Researcher: What is the target, and where does the binder sit?

Modeller: It is acylphosphatase from Enterococcus dongliensis. A helical minibinder of 90 residues lies against one of its helices and the neighbouring loops. All structures and binding effects described here are computed, not measured.

Researcher: The target sequence is: MKMHFNITGRVQGVGFRYTTYQLAVEIGVTGTVKNEADGSVTIEAVGTSEQIEQFLTRLKNPQNPFAKVKHIEQYEDPTIKDFDKFSVVY

The starting binder is: GFDEVARRAYEIMKRSASPDFKLEDVEKFFREARRLFLENRFYELARDMRRIYEEAIEKYRKGELKDAHDIRDFMQVELYKALRAYRRSQ

Co-folded model of the target and the binder:
């Protein structure tokens, strides 16, 4: 399953990319996370339906005290490439 | 032991997630983490922390990391990797 996420809220400059990385590694999701110029964060995530569902649930409630997720736009995107790891894009 | 030192390293990473994190805080983060490892005789992790810091500075000079928040997130990700690798080698 290949998913695109765009996340808005207090999600840049607050360690959200690292938190996302840590979560992806724990669950076994591969892909990328990057900050966008508009203040949002984009994630491309590849995994089983169960892994993606668990990942999304955890993303909505970050344990990071500085981060707050207000909205997640999501859709399945079969054009997302396969990844062998999860990476932060700087 | 290692579990206690890792917990303290994660607390340093958690404190550094503040949106107020600035360039002058990069060296403080490095020194705190490295001192923690040296004081507890985790010399491999102390060497890893120096390598991570030097790589972050080099990437920043090259424009691969754009600001203090990029540097912090990079160092957090790489330190997390080092801690996981150390645990697996036990």
């Amino acid at each position: 399953m290949k998913m695109h996420f765009n996340i808005t809220g207090r999600v840049q400059g607050v360690g959200f990319r690292y938190t996302t990385y840590q979560l992806a590694v724990e669950i076994g999701v591969t892909g990328t996370v990057k900050n966008e110029a508009d203040g949002s964060v984009t994630i491309e995530a590849v995994g089983t339906s169960e892994q993606i569902e668990q990942f999304l649930t955890r993303l909505k409630n970050p344990q990071n005290p500085f981060a707050k997720v207000k909205h997640i736009e999501q859709y399945e995107d079969p054009t997302i490439k396969d990844f062998d790891k999860f990476s932060v894009v700087y | 032991g290692f579990d206690e030192v890792a917990r303290r390293a994660y607390e340093i990473m958690k404190r550094s997630a503040s949106p107020d994190f600035k360039l002058e805080d990069v060296e403080k983060f490095f020194r705190e983490a490295r001192r923690l490892f040296l004081e507890n005789r985790f010399y491999e992790l102390a060497r890893d922390m120096r390598r991570i810091y030097e790589e972050a500075i080099e990437k920043y000079r090259k424009g691969e990391l754009k600001d203090a928040h990029d540097i912090r997130d990079f160092m957090q990700v790489e330190l997390y990797k080092a801690l996981r690798a150390y645990r697996r080698s036990q």

Which residues form the site?

Modeller: The target's helix presents Arg17, Tyr18, Thr19, Tyr21, Gln22, Val25 and Glu26. Its loops supply Gly13 to Gly15, Asn64 to Phe66, and Tyr90, with Val88 on a nearby strand. The binder approaches with helix 1, helix 4 and adjoining loops. Each design is compared with the reference, the best so far, which is initially the starting binder.

Researcher: What does Asp70Arg do, in the binder's helix 4?

Modeller: Predicted binding is sharply reduced. Asp70 forms a salt bridge with target Arg17 and rests against target Tyr90. With arginine there, no reliable bound arrangement emerges, plausibly because two positive charges would face each other.

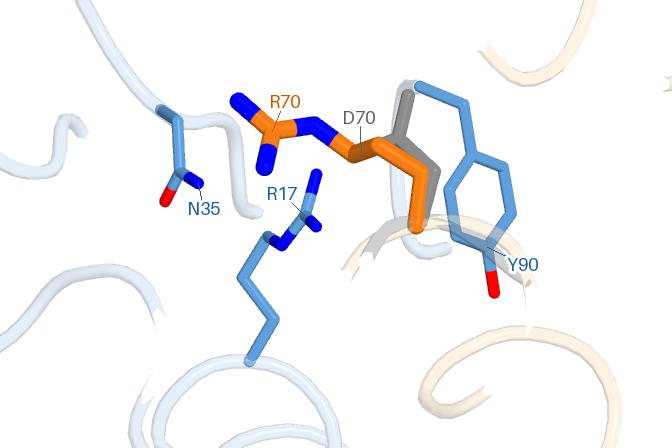
Asp70Arg, overlaid on the reference pose, near target Arg17, Asn35 and Tyr90, with the old side chain gray, the new one orange and target residues blue. Only one of the repeated predictions is pictured each time, with dashes for its possible hydrogen bonds; the text goes by what most predictions agree on, which may be fewer bonds.

Researcher: And Asp70Glu?

Modeller: The calculation disfavors it. Glutamate keeps the charge but loses the salt bridge, only grazing target Arg17 and Tyr90. Binder Lys66 also loses its hydrogen bond to the target Tyr90 backbone. Side-chain length seems to matter here as well as charge.

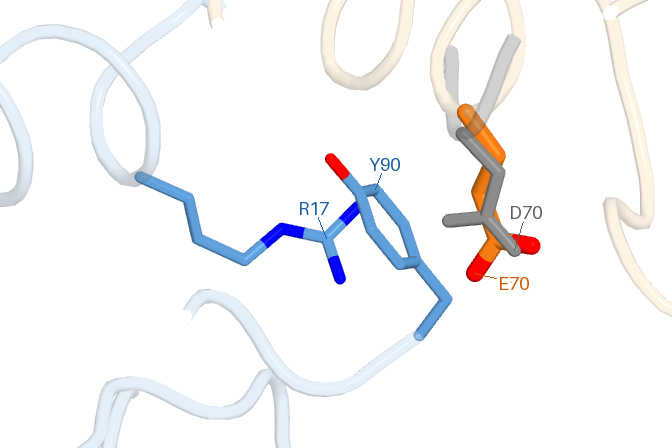
Asp70Glu beside target Arg17 and Tyr90.

Researcher: What about Ala17Glu in helix 1, with Pro19Val in the following loop?

Modeller: The modelled interface deteriorates. Binder Ala17 touches target Phe66, whereas glutamate meets target Gly15 and hydrogen-bonds to Asn64. Binder Pro19 lies against target Val14 and Phe66, while valine only brushes Gly13 and Val14. The new hydrogen bond may not repay the lost nonpolar contact, though the two edits cannot be separated.

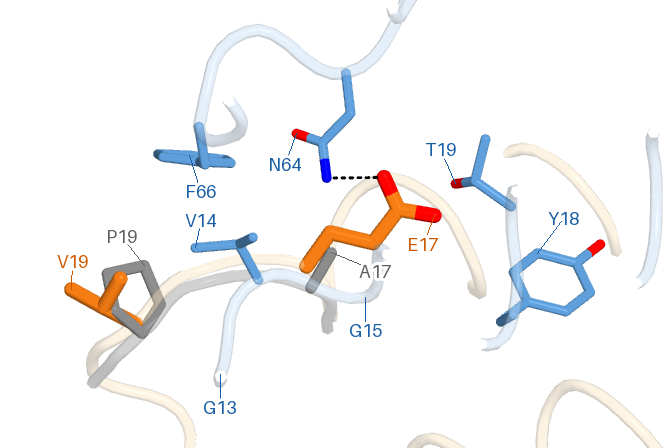
Ala17Glu and Pro19Val near target Val14, Gly15, Asn64 and Phe66.

Researcher: How does Ala17Arg fare with Asp73Glu, in helix 4?

Modeller: Predicted binding is reduced. The binder's new arginine contacts target Asn64 instead of Phe66, and binder Ser18 and Pro19 lose target Phe66 and Val14, respectively. Glu73 keeps the aspartate's salt bridge to target Arg17, touches Gly15, and adds hydrogen bonds involving the backbone at target Arg17, Tyr18 and Tyr90. The disturbed loop packing may outweigh those gains, but neither edit can be blamed alone.

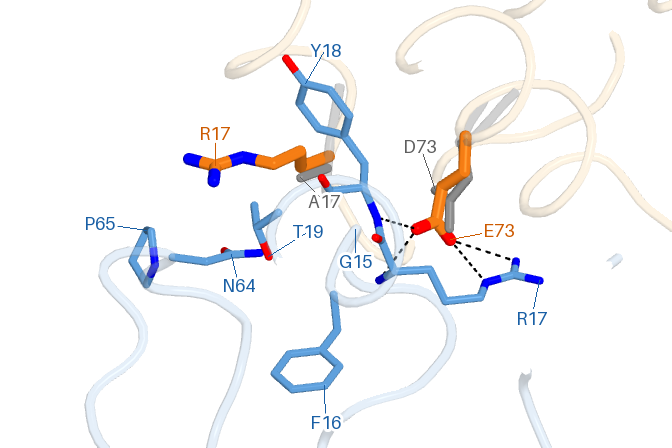
Asp73Glu and Ala17Arg near target Gly15, Arg17, Tyr18 and Asn64.

Researcher: Further along helix 4, what comes of Tyr80Phe?

Modeller: Predicted binding is essentially unchanged. Both rings lie against target Tyr18, Tyr21, Gln22 and Val25, so the hydroxyl appears dispensable. The reference keeps tyrosine.

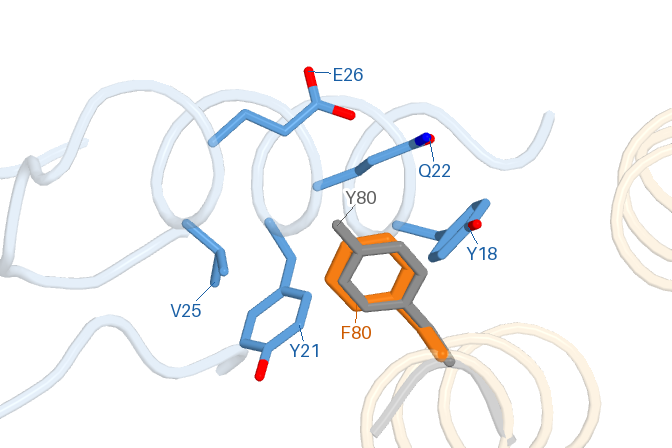
Tyr80Phe with target Tyr18, Tyr21, Gln22 and Val25.

Researcher: And Ser18Asp with Pro19Met, in the loop after helix 1?

Modeller: This design is strongly disfavored by the calculation. Binder residue 18 trades target Phe66 for Pro65, and methionine makes no lasting contact where proline meets target Val14 and Phe66. Adding a charge beside an aromatic ring and removing proline's rigidity could each contribute.

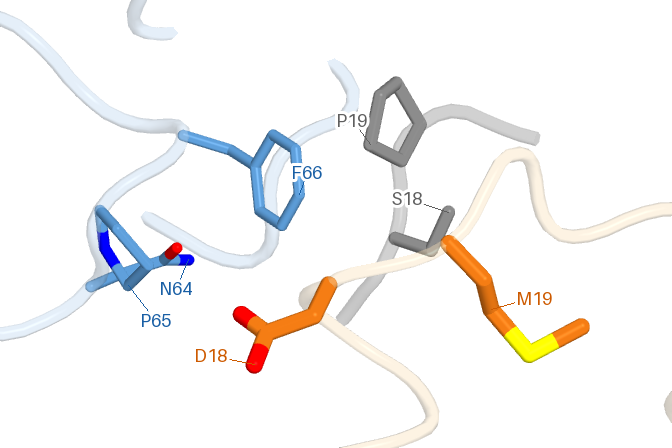
Ser18Asp and Pro19Met near target Asn64, Pro65 and Phe66, with the earlier binder overlaid on the new pose.

Researcher: What happens with Ala17Met?

Modeller: Predicted binding is improved, and this design becomes the reference. Alanine reaches only target Phe66; methionine keeps that contact and adds Gly15, Tyr18, Thr19 and Asn64. Its long, flexible, uncharged side chain seems to fill space between the target's helix and loops.

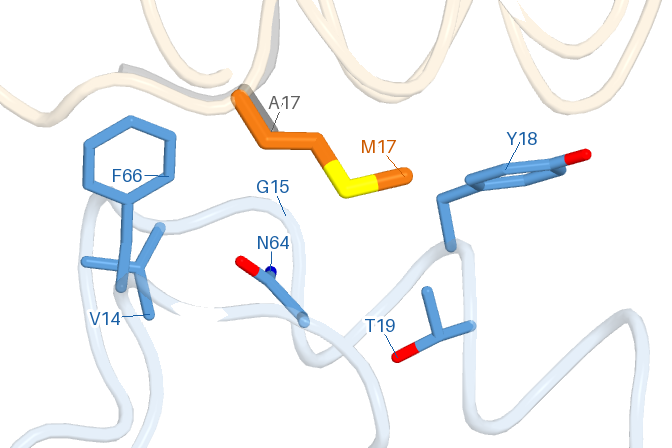
Ala17Met among target Gly15, Tyr18, Thr19, Asn64 and Phe66.

Researcher: What about Leu65Phe, in the loop before helix 4?

Modeller: The calculation shows no real preference. Either side chain rests on target Tyr90, and binder Lys66 loses its hydrogen bond to that residue's backbone. An aromatic partner brings no evident advantage, so leucine stays.

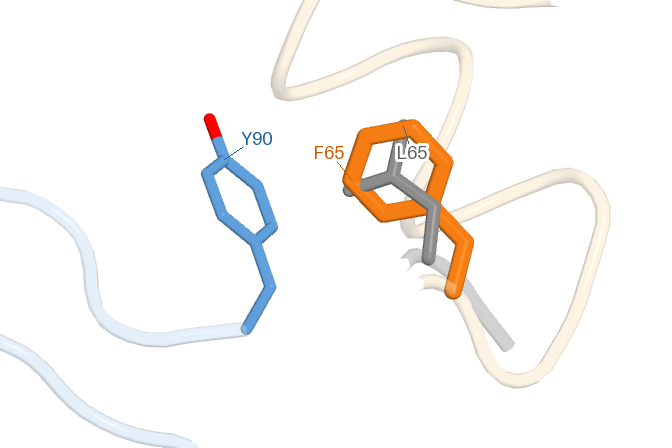
Leu65Phe beside target Tyr90.

Researcher: And Ala33Ile in helix 2, together with Tyr86Ala in helix 4?

Modeller: The calculation favors the pair, and both enter the reference. Neither position has a steady target contact before or after, so contacts do not explain the gain. Altered packing within the binder is possible, but neither edit can be credited individually.

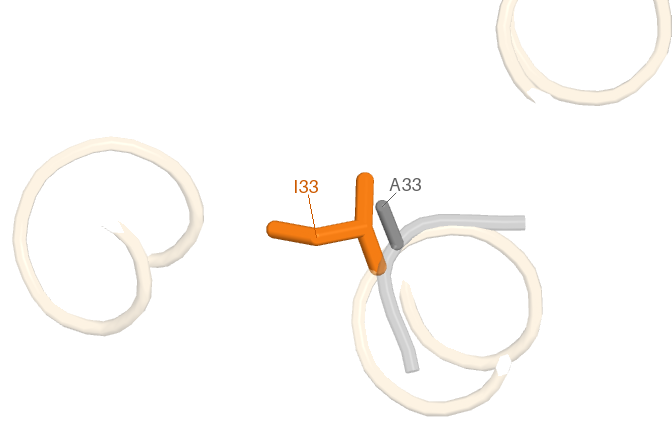
Ala33Ile, with no target residue close enough to be drawn.

Researcher: What does Met17Arg do?

Modeller: Predicted binding is greatly reduced. In the current reference, methionine nestles among target Val14, Gly15, Tyr18, Thr19, Asn64 and Phe66. Arginine leaves the complex without a dependable pose. It is also long and flexible, but its bulky, charged tip probably suits this largely uncharged spot poorly.

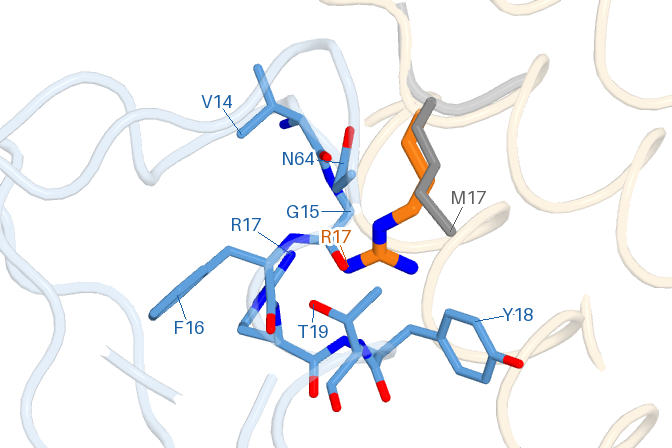
Met17Arg, overlaid on the reference pose, near target Val14, Gly15, Tyr18, Thr19 and Asn64.

Researcher: How about Met17Gly with Arg72Gly, in helix 4?

Modeller: The modelled interface deteriorates markedly. Binder Gly17 only skims target Gly13 to Gly15 and Phe66, and Gly72 loses the arginine's hydrogen bond to the target Gly13 backbone. Binder Lys14 and Pro19 let go of target Pro65 and Val14, respectively. Binder His69 and Asp73 gain hydrogen bonds to the target's backbone, evidently too little to compensate. Glycine may also loosen both helices.

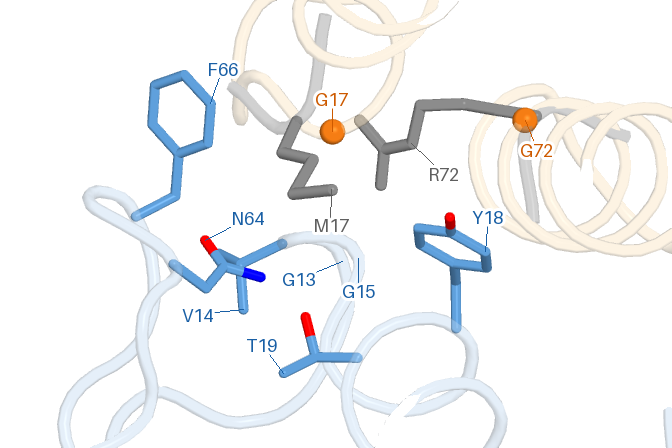
Met17Gly and Arg72Gly near target Gly13, Val14, Gly15 and Phe66.

Researcher: And Met17Gly alone?

Modeller: Predicted binding is reduced, though less severely. Methionine's broad packing again shrinks to glancing contacts with target Gly13 to Gly15 and Phe66. The comparison suggests that binder Arg72 contributes too, at least with glycine at 17, through its hydrogen bond or by supporting its helix.

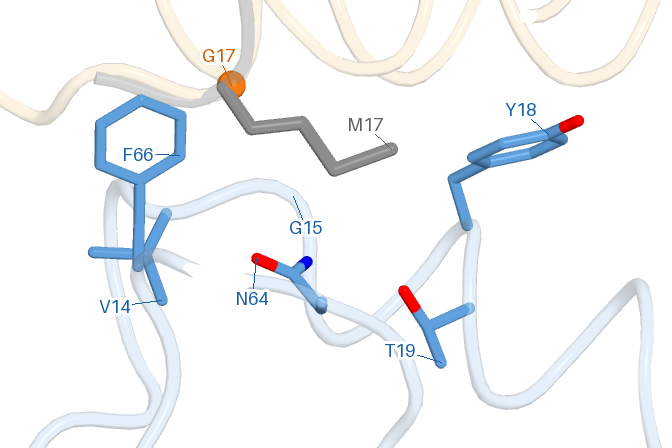
Met17Gly near target Val14, Gly15, Tyr18 and Phe66.

Researcher: What follows from Ser18Ala?

Modeller: The modelled interface is about as good as before. Alanine touches target Phe66 as serine does, suggesting the hydroxyl adds little. Serine remains in the reference.

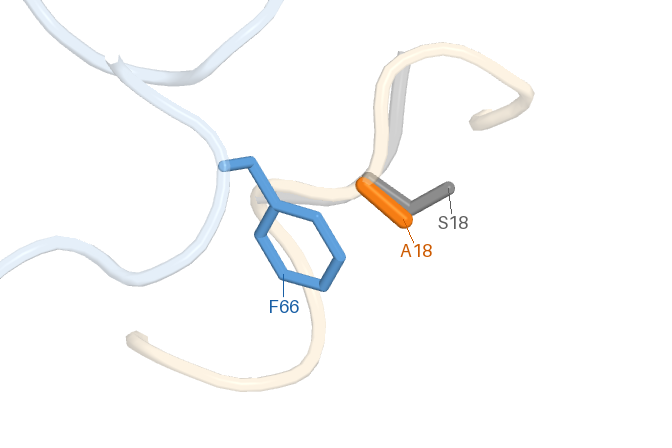
Ser18Ala beside target Phe66.

Researcher: What about His69Phe, in helix 4?

Modeller: Predicted binding holds level. Either ring lies against target Gly13, and binder Asp73 gains some packing with target Arg17. Histidine's nitrogens seem unnecessary for this contact, but with no clear gain the edit is not kept.

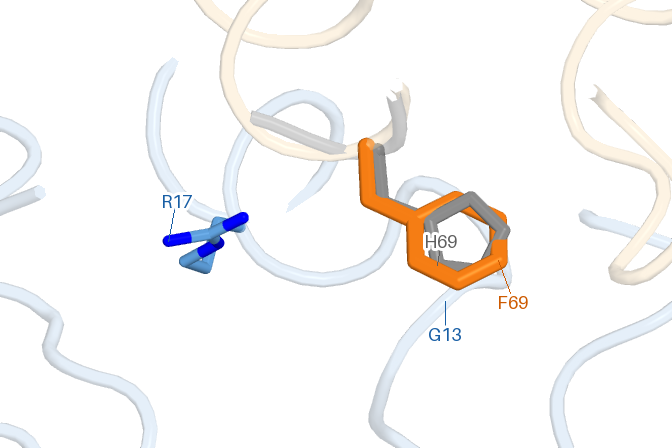
His69Phe near target Gly13 and Arg17.

Researcher: And Tyr80His?

Modeller: It is disfavored by the calculation. Histidine still meets target Tyr18, Tyr21 and Gln22, but loses Val25. A smaller, more polar ring probably covers this surface less well than tyrosine or phenylalanine.

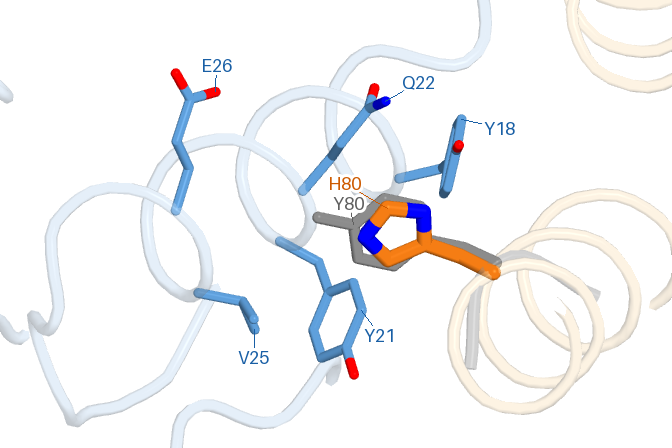
Tyr80His with target Tyr18, Tyr21, Gln22 and Val25.

Researcher: How does Tyr80Asp compare with the reference?

Modeller: Predicted binding is reduced. Of tyrosine's partners, aspartate keeps only target Tyr21, and binder Lys14 loses target Pro65. A short, charged side chain seems a poor match for this mostly nonpolar patch, and nearby target Glu26 might repel it.

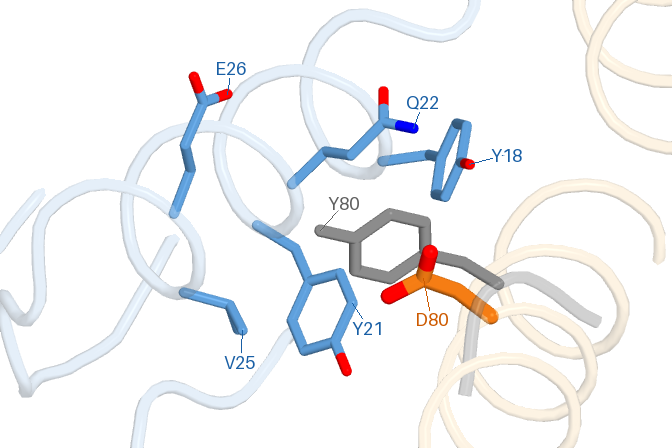
Tyr80Asp with target Tyr18, Tyr21, Val25 and Glu26.

Researcher: And Tyr80Val with Glu64Asp, in the loop before helix 4?

Modeller: The calculation disfavors this pair heavily. Valine keeps target Tyr18 and Tyr21 but loses Gln22 and Val25, while binder Tyr10 picks up target Gln22. Binder residue 64 has only marginal contact with target Tyr90 in either form. Valine's short reach and weak helix preference are plausible causes, although Glu64Asp may share responsibility.

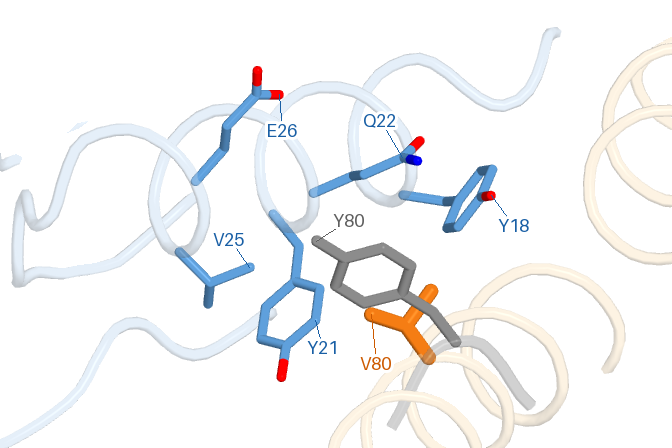
Tyr80Val with target Tyr18, Tyr21, Gln22 and Val25.

Researcher: What does Gln76Leu do, in helix 4?

Modeller: The modelled interface improves, and leucine joins the reference. Both side chains lie against target Tyr18, so no new partner accounts for the gain. Presumably leucine's hydrocarbon surface suits the aromatic ring better than a polar amide does.

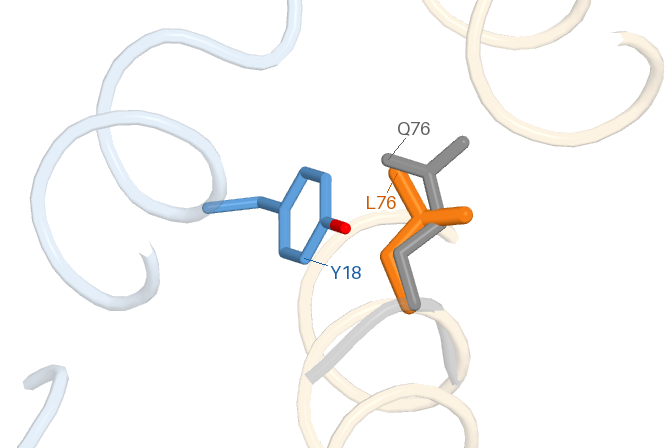
Gln76Leu beside target Tyr18.

Researcher: And Ser18Val?

Modeller: Predicted binding is much the same, so serine stays. Valine retains the contact with target Phe66. Binder Met17 gains a backbone hydrogen bond with target Asn64 but loses Phe66, and binder Lys14 loses target Pro65. These shifts may roughly cancel.

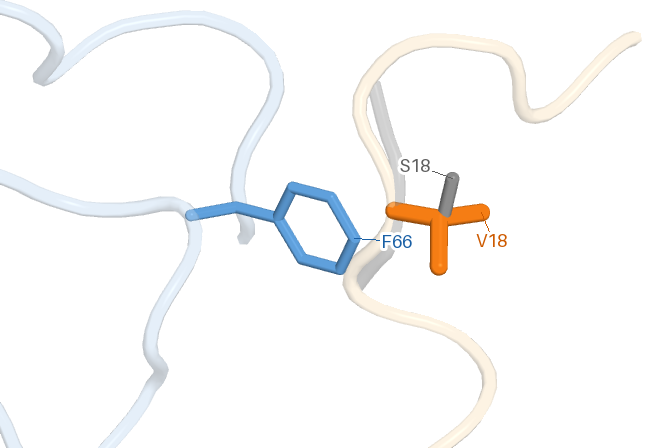
Ser18Val beside target Phe66.

Researcher: Which design is best overall?

Modeller: The one carrying Ala17Met, Ala33Ile, Gln76Leu and Tyr86Ala. Its predicted binding is greatly improved over the start, and its interface is modelled with confidence.

Its sequence is: GFDEVARRAYEIMKRSMSPDFKLEDVEKFFREIRRLFLENRFYELARDMRRIYEEAIEKYRKGELKDAHDIRDFMLVELYKALRAARRSQ

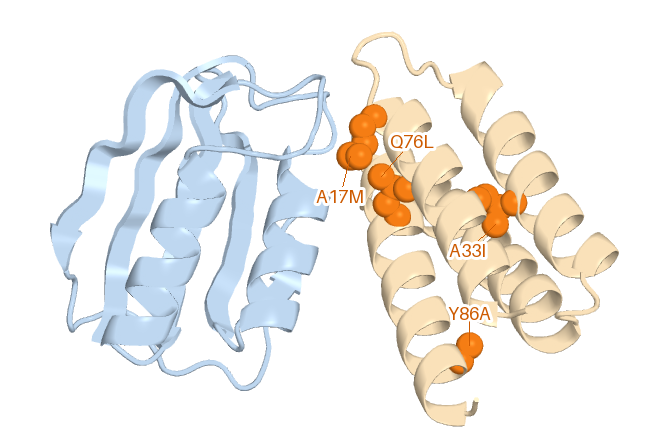
The whole final complex, with the target pale blue, the binder pale orange and side chains that differ from the start as orange spheres.

Researcher: What does this target want from a binder?

Modeller: The predictions favor nonpolar cover for the target's helix: leucine at binder position 76 against target Tyr18, and tyrosine or phenylalanine at 80, spanning target Tyr18 to Val25. Binder Met13, Val77, Lys81 and Arg84 complete that surface, though no edit probes them.

At binder position 17, they favor methionine reaching between the target's helix and loops. Binder Pro19 and Arg72 seem worth keeping, on evidence from paired edits only. Facing target Arg17, they favor aspartate at binder position 70, with Asp73 supplying another salt bridge. Binder positions 18, 65 and 69 tolerate the uncharged replacements tried, and Ile33 with Ala86 is favored as a pair, away from the interface.

The predictions argue against reversing the charge or lengthening the side chain at binder position 70, against glycine or charged residues at 17, and against smaller, more polar residues at 80. Extra hydrogen bonds are not enough in the designs that give up packing against target Val14 and Phe66.